The target is a putative quinol monooxygenase from Actinomycetes: MRIVHGGITVDPAHVAEVEAQGAAFQKLCLEETGCVEYQLSWKLGEAENLRLLEVWTTAADHEAHKEQAHTQAWTTFISGAAAAPPKFAQYDDVE

The starting nanobody, numbered sequentially along its chain: EVQLVESGGGTVQPGGSLRLSCEVSGTDISLAILGWDRQAPGKQRELVATISPRGYAKYADSVKGRFAISRDKDKNTVYLEMNNLKPEDTAVYYCDVNLFSWAGGTQYESWGQGTQVTVSS

Co-folded model of the target and the binder:
Amino acid sequence: MRIVHGGITVDPAHVAEVEAQGAAFQKLCLEETGCVEYQLSWKLGEAENLRLLEVWTTAADHEAHKEQAHTQAWTTFISGAAAAPPKFAQYDDVE
Amino acid sequence: EVQLVESGGGTVQPGGSLRLSCEVSGTDISLAILGWDRQAPGKQRELVATISPRGYAKYADSVKGRFAISRDKDKNTVYLEMNNLKPEDTAVYYCDVNLFSWAGGTQYESWGQGTQVTVSS
């Protein structure tokens, strides 16, 4: 099982757009093979801090997720809406 | 290979102004977060300013209202306009480029050799 967690600070002018696009993206991720959890959340007290939790059955399922059209579209969108680089951690072989 | 070349440093009296430039080559900066850091002698490197791909600027509290960051996508260049300079602004200033991939978890950061800013009191 693979777990990814972390967050990104978004441009304050784009928070509403990030929420709308993120909700749509999250829904598509949850339909993917091997997706146990894909959760985007706003951090309490930090309205621009978008938190991420991903849980995948296998590393291969997570690698396949990176190639999905909706993942590539989101990646381009969120890179343009970021105010600071993300901080993520990845854990492999979690039981 | 990504290269960053800073210029525009120099010596100025307190209250003076300088404009730093940084030309970036070897990568497309259209989705990069660009920035300026500084390091005074014997101190840790500190963030001065960043600018997002869509032009959102953030500043350290110590420079707010005095410094302005901007970017020119056509020239692949980032600028720092420094006004009302103080002796505590004396440092080597480094241009910084940050690229990341959300899905890949990959983060790339690079900076140049730096340009000296000296504010004589």
């Amino acid at each position: 099982m693979r777990i990814v967690h972390g967050g990104i600070t978004v441009d304050p002018a784009h928070v509403a757009e990030v929420e709308a696009q993120g909700a749509a993206f999250q829904k598509l991720c949850l339909e993917e093979t091997g997706c146990v959890e894909y959760q985007l959340s706003w951090k309490l007290g930090e309205a621009e801090n978008l938190r991420l939790l991903e849980v995948w059955t296998t590393a291969a399922d997570h690698e396949a997720h990176k190639e999905q059209a909706h993942t590539q579209a989101w990646t381009t969108f969120i890179s343009g809406a970021a105010a600071a680089p993300p901080k993520f951690a990845q854990y492999d072989d979690v039981e | 290979e990504v290269q960053l070349v800073e210029s525009g440093g120099g010596t100025v009296q307190p209250g003076g102004s300088l404009r730093l430039s940084c030309e970036v080559s070897g990568t497309d900066i259209s989705l990069a977060i660009l920035g300026w850091d500084r390091q005074a002698p014997g101190k840790q490197r500190e963030l001065v300013a960043t600018i997002s791909p869509r032009g959102y600027a953030k500043y350290a509290d110590s420079v707010k209202g005095r410094f302005a960051i901007s970017r020119d996508k056509d020239k692949n260049t980032v600028y720092l306009e420094m006004n009302n300079l103080k002796p505590e602004d004396t440092a080597v200033y480094y241009c910084d480029v940050n690229l990341f991939s959300w899905a890949g978890g990959t983060q790339y950061e690079s900076w140049g050799q730096g340009t000296q800013v000296t504010v004589s009191s």

All structures here, and every gain, loss or lack of change, are computational estimates, not measurements.

## Variant 1

G104R/Q107N changed CDR3, where Gly104 grazed target Lys66 and Gln107 lay against target Pro85. Predicted affinity rose over the starting design, making this the reference. Asn107 hydrogen-bonded to the backbone of target Pro86, while Arg104 only brushed Lys66. The new bond may explain the gain, though neither edit was tested alone.

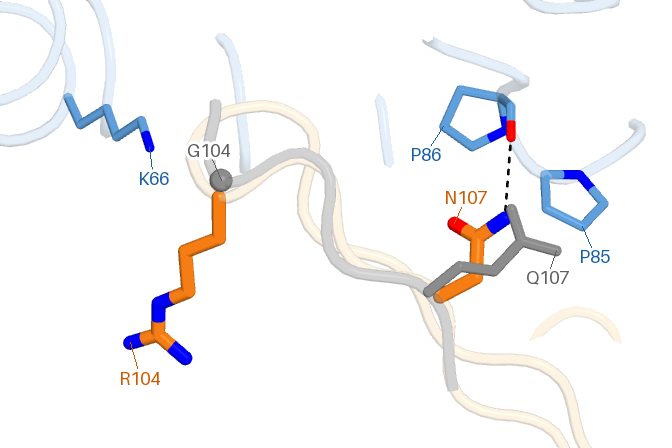
G104R/Q107N near target Lys66, Pro85 and Pro86, with old side chains gray, new ones orange and target residues blue. These views use one predicted model apiece and draw its polar contacts as dashes; some don't hold up in repeat predictions, and the text doesn't count them.

## Variant 2

Y56R/N98W replaced CDR2 Tyr56, which covered target Asp11, Pro12 and Ala83, and CDR3 Asn98, which touched target Pro85. Predicted binding was sharply reduced. No reliable pose emerged, so contacts cannot explain the loss, but tryptophan may have been too bulky beside Pro85.

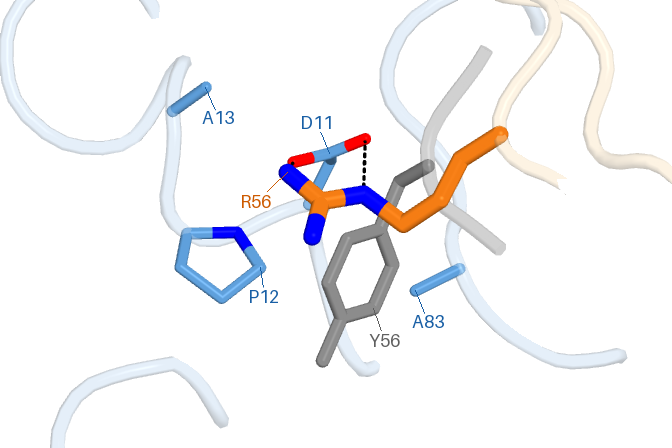
Y56R beside target Asp11, Pro12 and Ala83.

## Variant 3

F100D altered the CDR3 ring that contacted target Ile8, Ile78, Ser79, Ala82, Pro85 and Pro86. Predicted affinity fell steeply, and the binder could not be placed confidently. Burying a carboxylate in this largely nonpolar patch was probably costly.

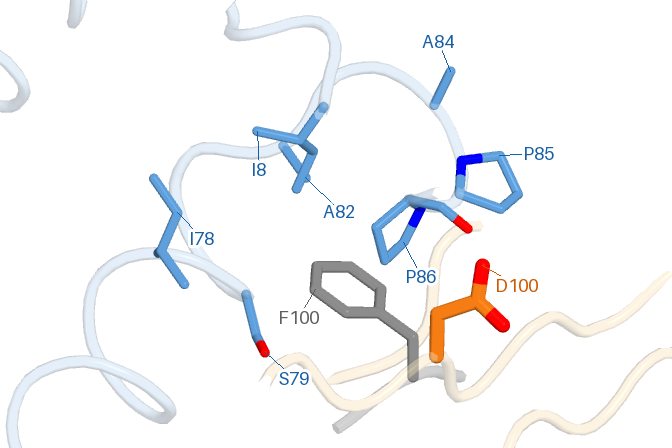
F100D among target Ile8, Ile78, Ser79 and Pro86.

## Variant 4

I33E changed a CDR1 residue resting on target Ala84 and Pro85. The variant scored far below the reference and gave no dependable pose. Those small nonpolar side chains likely offered nothing to offset stripping water from a glutamate.

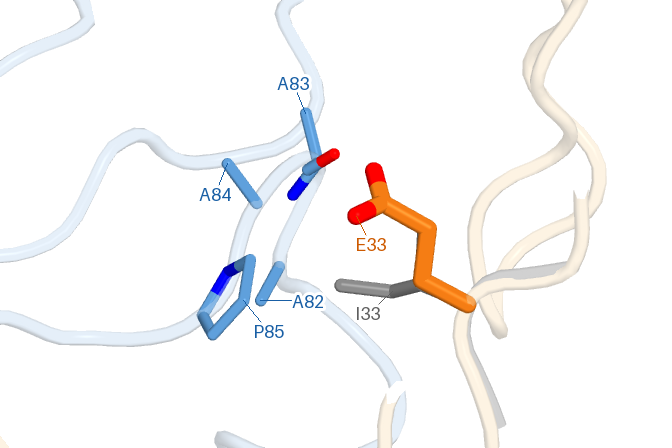
I33E near target Ala84 and Pro85, overlaid on the earlier design's pose.

## Variant 5

In R54S/G105L, the outgoing CDR2 Arg54 had a salt bridge to target Glu17 and hydrogen bonds to target His14 and Gly80, while CDR3 Gly105 skimmed target Phe88. Predicted binding improved, and this became the reference. Ser54 hydrogen-bonded to target Asp11, and Leu105 packed against target Val4 and Phe88. Added nonpolar burial plausibly helped, though the edits' shares are unknown.

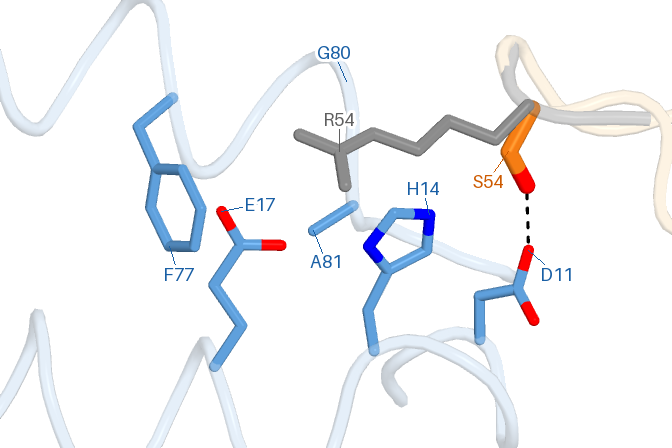
R54S near target Asp11, His14, Glu17 and Gly80.

## Variant 6

L31Y/P53Q/F100H altered CDR1 Leu31 on target Ser79, CDR2 Pro53 on target Gly80, and Phe100 in its nonpolar patch. Predicted affinity fell. Tyr31 found no stable partner, Gln53 still met Gly80, and His100 retained only target Pro86. Lost packing at binder positions 31 and 100 was a likely cause.

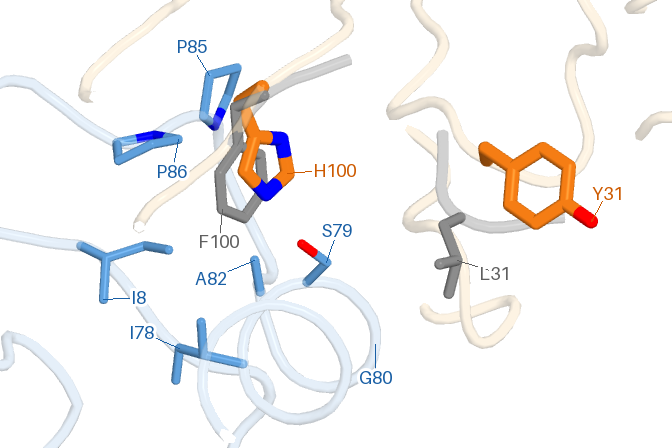
L31Y and F100H near target Ile8, Ser79 and Pro86.

## Variant 7

Y56R/F100Y exchanged two aromatics: Tyr56 on target Asp11, Pro12 and Ala83, and Phe100 on target Ile8, Ile78, Ser79, Ala82 and Pro86. This scored below the reference. Arg56 lost Ala83 and formed no salt bridge with Asp11, while Tyr100 hydrogen-bonded to the backbone of Ile78 and Ser79. Those bonds perhaps could not repay the lost packing or the burial of a hydroxyl.

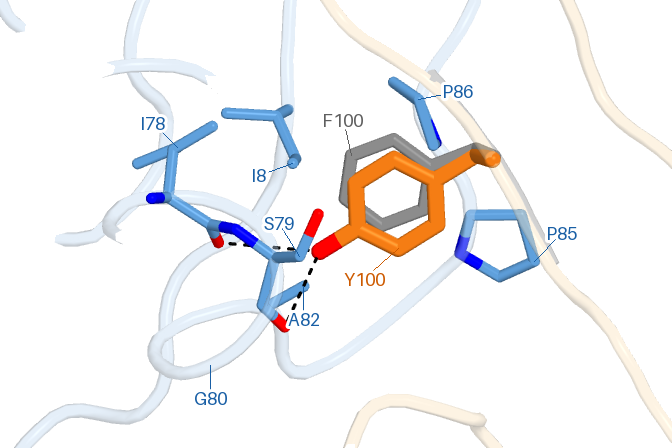
F100Y beside target Ile78, Ser79 and Pro86.

## Variant 8

N98I replaced the polar amide lying against target Pro85. Predicted affinity rose, and the edit was carried forward. Ile98 touched the same proline, so the gain probably came from matching its hydrocarbon ring with a nonpolar side chain.

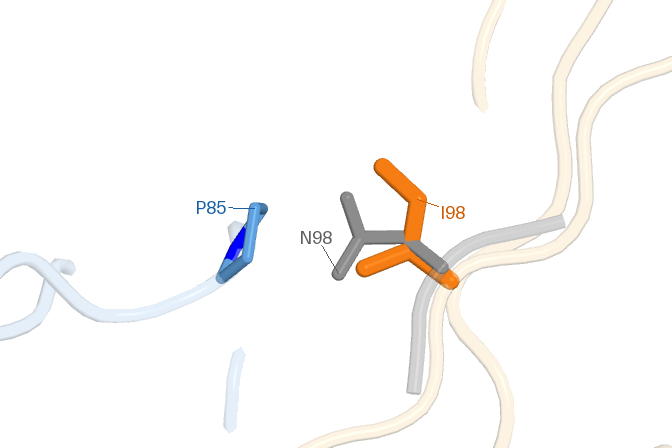
N98I against target Pro85.

## Variant 9

I33M swapped the branched residue on target Ala84 and Pro85 for a longer, flexible one. Predicted binding was reduced. Met33 also reached target Ala83, and other contacts appeared nearby, but binder Phe100 left target Ile8 and Ile78. Compact isoleucine may simply have fitted better.

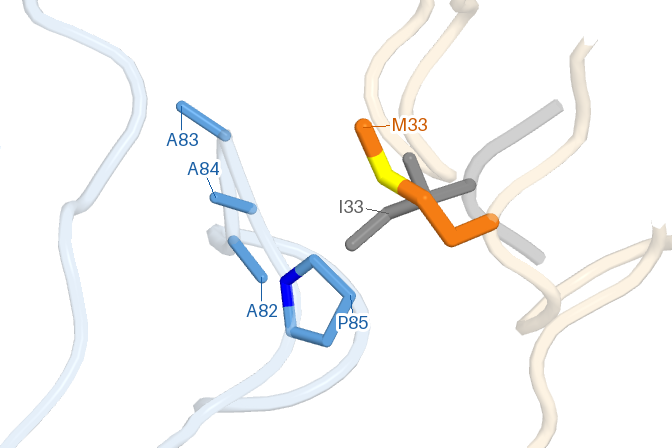
I33M beside target Ala83, Ala84 and Pro85.

## Variant 10

T50D/S52G/E109R changed CDR2 Ser52, which hydrogen-bonded to target Asp11, along with CDR2 Thr50 and CDR3 Glu109, neither in steady contact. The variant scored above the reference and replaced it.

Gly52 just grazed target Ala82, while Asp50 and Arg109 had no lasting partners. Binder Lys58 gained a hydrogen bond to the backbone of target Ala83, and Ser54 packed against Asp11. Phe100 traded target Ile8, Ile78 and Ser79 for Phe88. The benefit may have been indirect and cannot be assigned to one edit.

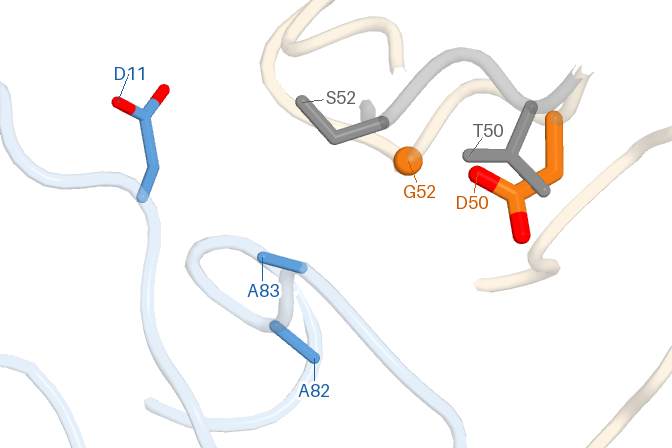
T50D and S52G near target Asp11, Ala82 and Ala83.

## Variant 11

I33L/P53N/K58Y altered Ile33 on target Ala84 and Pro85, Pro53 on target Gly80, and CDR2 Lys58, bonded to target Ala83. Predicted affinity dropped sharply. Leu33 and Asn53 kept their predecessors' partners, with Leu33 adding Ala83, but Tyr58 made no steady contact. The missing hydrogen bond and the loss of proline's rigidity could both have contributed.

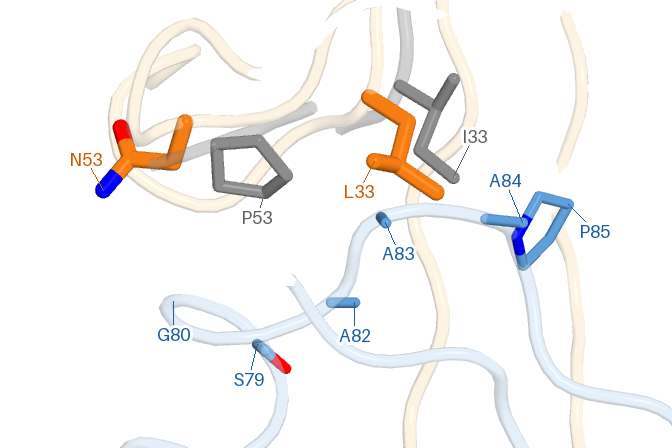
I33L and P53N near target Gly80, Ala84 and Pro85.

## Variant 12

F100R/N107S replaced Phe100, by then against target Pro86 and Phe88, and Asn107, bonded to the Pro86 backbone. Predicted binding was greatly reduced, with no trustworthy pose. As with F100D, charge in a nonpolar site was a plausible cause, although serine may also have been too short to keep the bond.

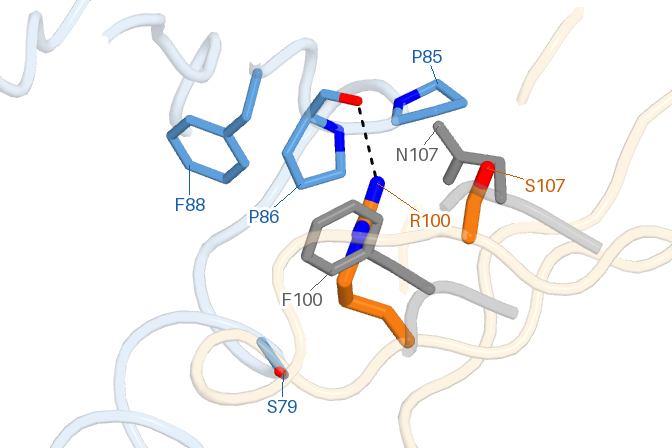
F100R/N107S near target Pro85, Pro86 and Phe88.

## Variant 13

S54G/I98N removed the serine bonded to target Asp11 and Gly80 and restored asparagine against target Pro85. Predicted affinity fell. Gly54 merely brushed Gly80, Asn98 still touched Pro85, and binder Lys58 lost its bond to target Ala83. Both edits probably cost something, since the second reversed an isolated gain.

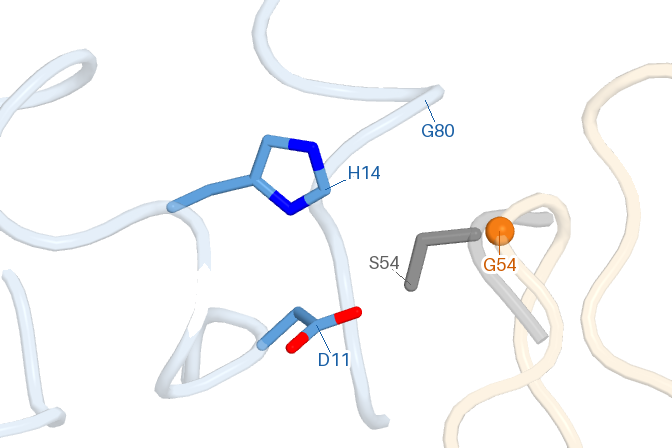
S54G near target Asp11, His14 and Gly80.

## Variant 14

L105K put a charge where leucine had met target Val4 and Phe88. It scored far below the reference. Lys105 kept Phe88 and formed a salt bridge with target Glu54, but Val4 was lost and the pose shifted. Binder Trp102 left target Ile8, and the Lys58 bond broke. The ion pair apparently could not make up for the disrupted fit.

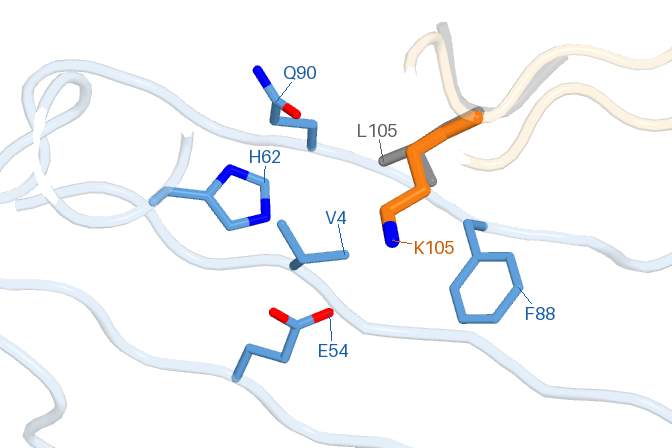
L105K among target Val4, Glu54 and Phe88.

## Variant 15

Y56S removed the ring covering target Asp11, Pro12 and Ala83. Predicted binding was reduced. Ser56 scarcely reached Asp11 and Ala83, and binder Lys58 again lost its hydrogen bond. Serine was likely too small to cover this loop.

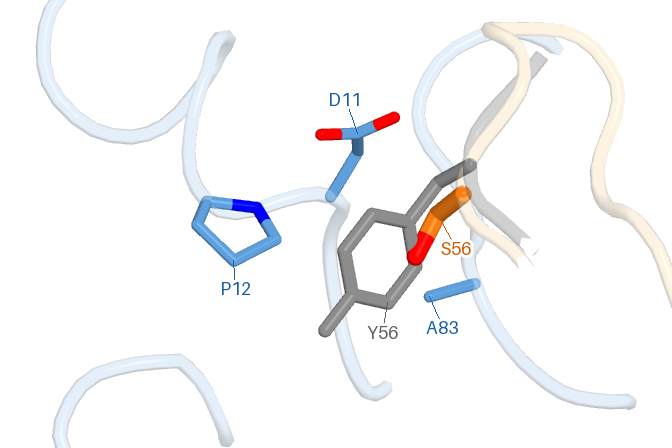
Y56S beside target Asp11, Pro12 and Ala83.

## Variant 16

Y56M/A103R replaced that same tyrosine and CDR3 Ala103, whose backbone hydrogen-bonded to target Lys66. Predicted affinity fell. Met56 kept all three of tyrosine's partners, and Arg103 kept the backbone bond while adding a salt bridge to target Glu67. These contacts do not explain the decline, though a flat ring may suit Pro12 better.

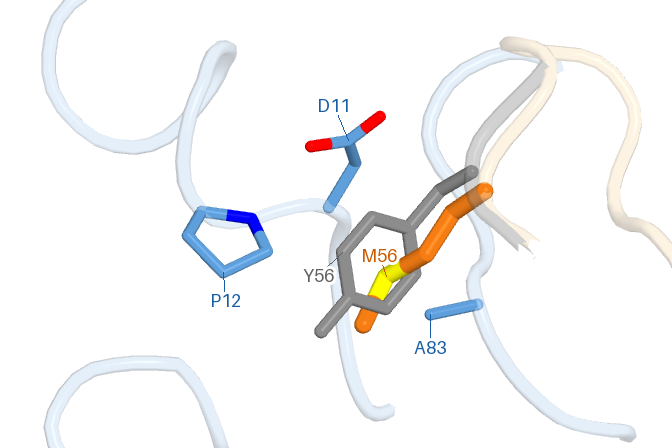
Y56M against target Asp11, Pro12 and Ala83.

## Variant 17

S54D/F100Y changed Ser54, bonded to target Asp11 and Gly80, and Phe100, against target Pro86 and Phe88. The variant scored far below the reference, and its placement was uncertain. Tyr100 had allowed a pose in variant 7, so repulsion between binder Asp54 and target Asp11 was the likelier, though unproven, cause.

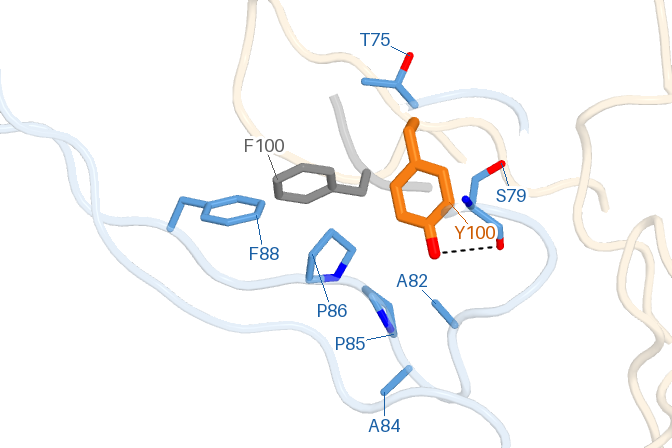
F100Y near target Ser79, Pro86 and Phe88.

## What the predictions favor

Variant 10 was best overall, with a confidently modelled interface and predicted binding far above the start. It carried T50D/S52G/R54S/N98I/G104R/G105L/Q107N/E109R.

Its sequence: EVQLVESGGGTVQPGGSLRLSCEVSGTDISLAILGWDRQAPGKQRELVADIGPSGYAKYADSVKGRFAISRDKDKNTVYLEMNNLKPEDTAVYYCDVILFSWARLTNYRSWGQGTQVTVSS

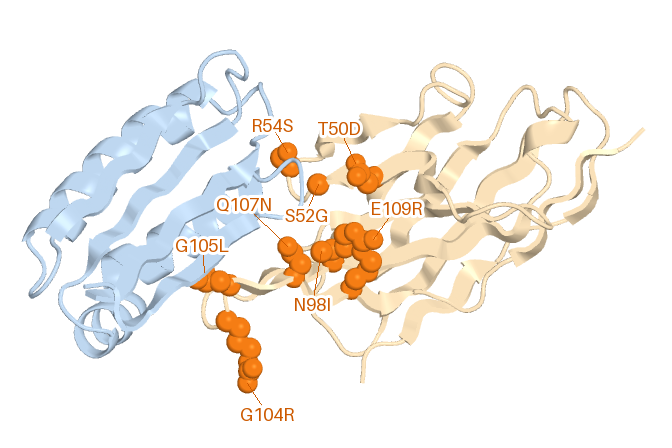
The final complex, with the target pale blue, the binder pale orange and side chains changed from the start as orange spheres.

The predictions favored nonpolar cover for the target's Ala84–Phe88 stretch and nearby Val4: branched Ile33 and Ile98 on Pro85, Phe100 on Pro86 and Phe88, and Leu105 on Val4 and Phe88. Binder Trp102 contacted target Ile8, Thr75, Ile78, Ser79 and Phe88, but was never edited, so its importance was untested.

Around the target's Asp11–Pro12 loop, the best models used a small, neutral hydrogen-bond donor at binder position 54 and an aromatic ring at 56. Binder Lys58 and Asn107 bonded to the target backbone at Ala83 and Pro86, while Leu31 and Pro53 rested on target Ser79 and Gly80.

The predictions argued against charge at binder positions 33, 100 and 105 and, less directly, against an acid at 54 or a bulky ring at 98. Extra contacts or a new salt bridge did not ensure higher predicted affinity; side chains that matched the local surface and preserved the pose generally fared better.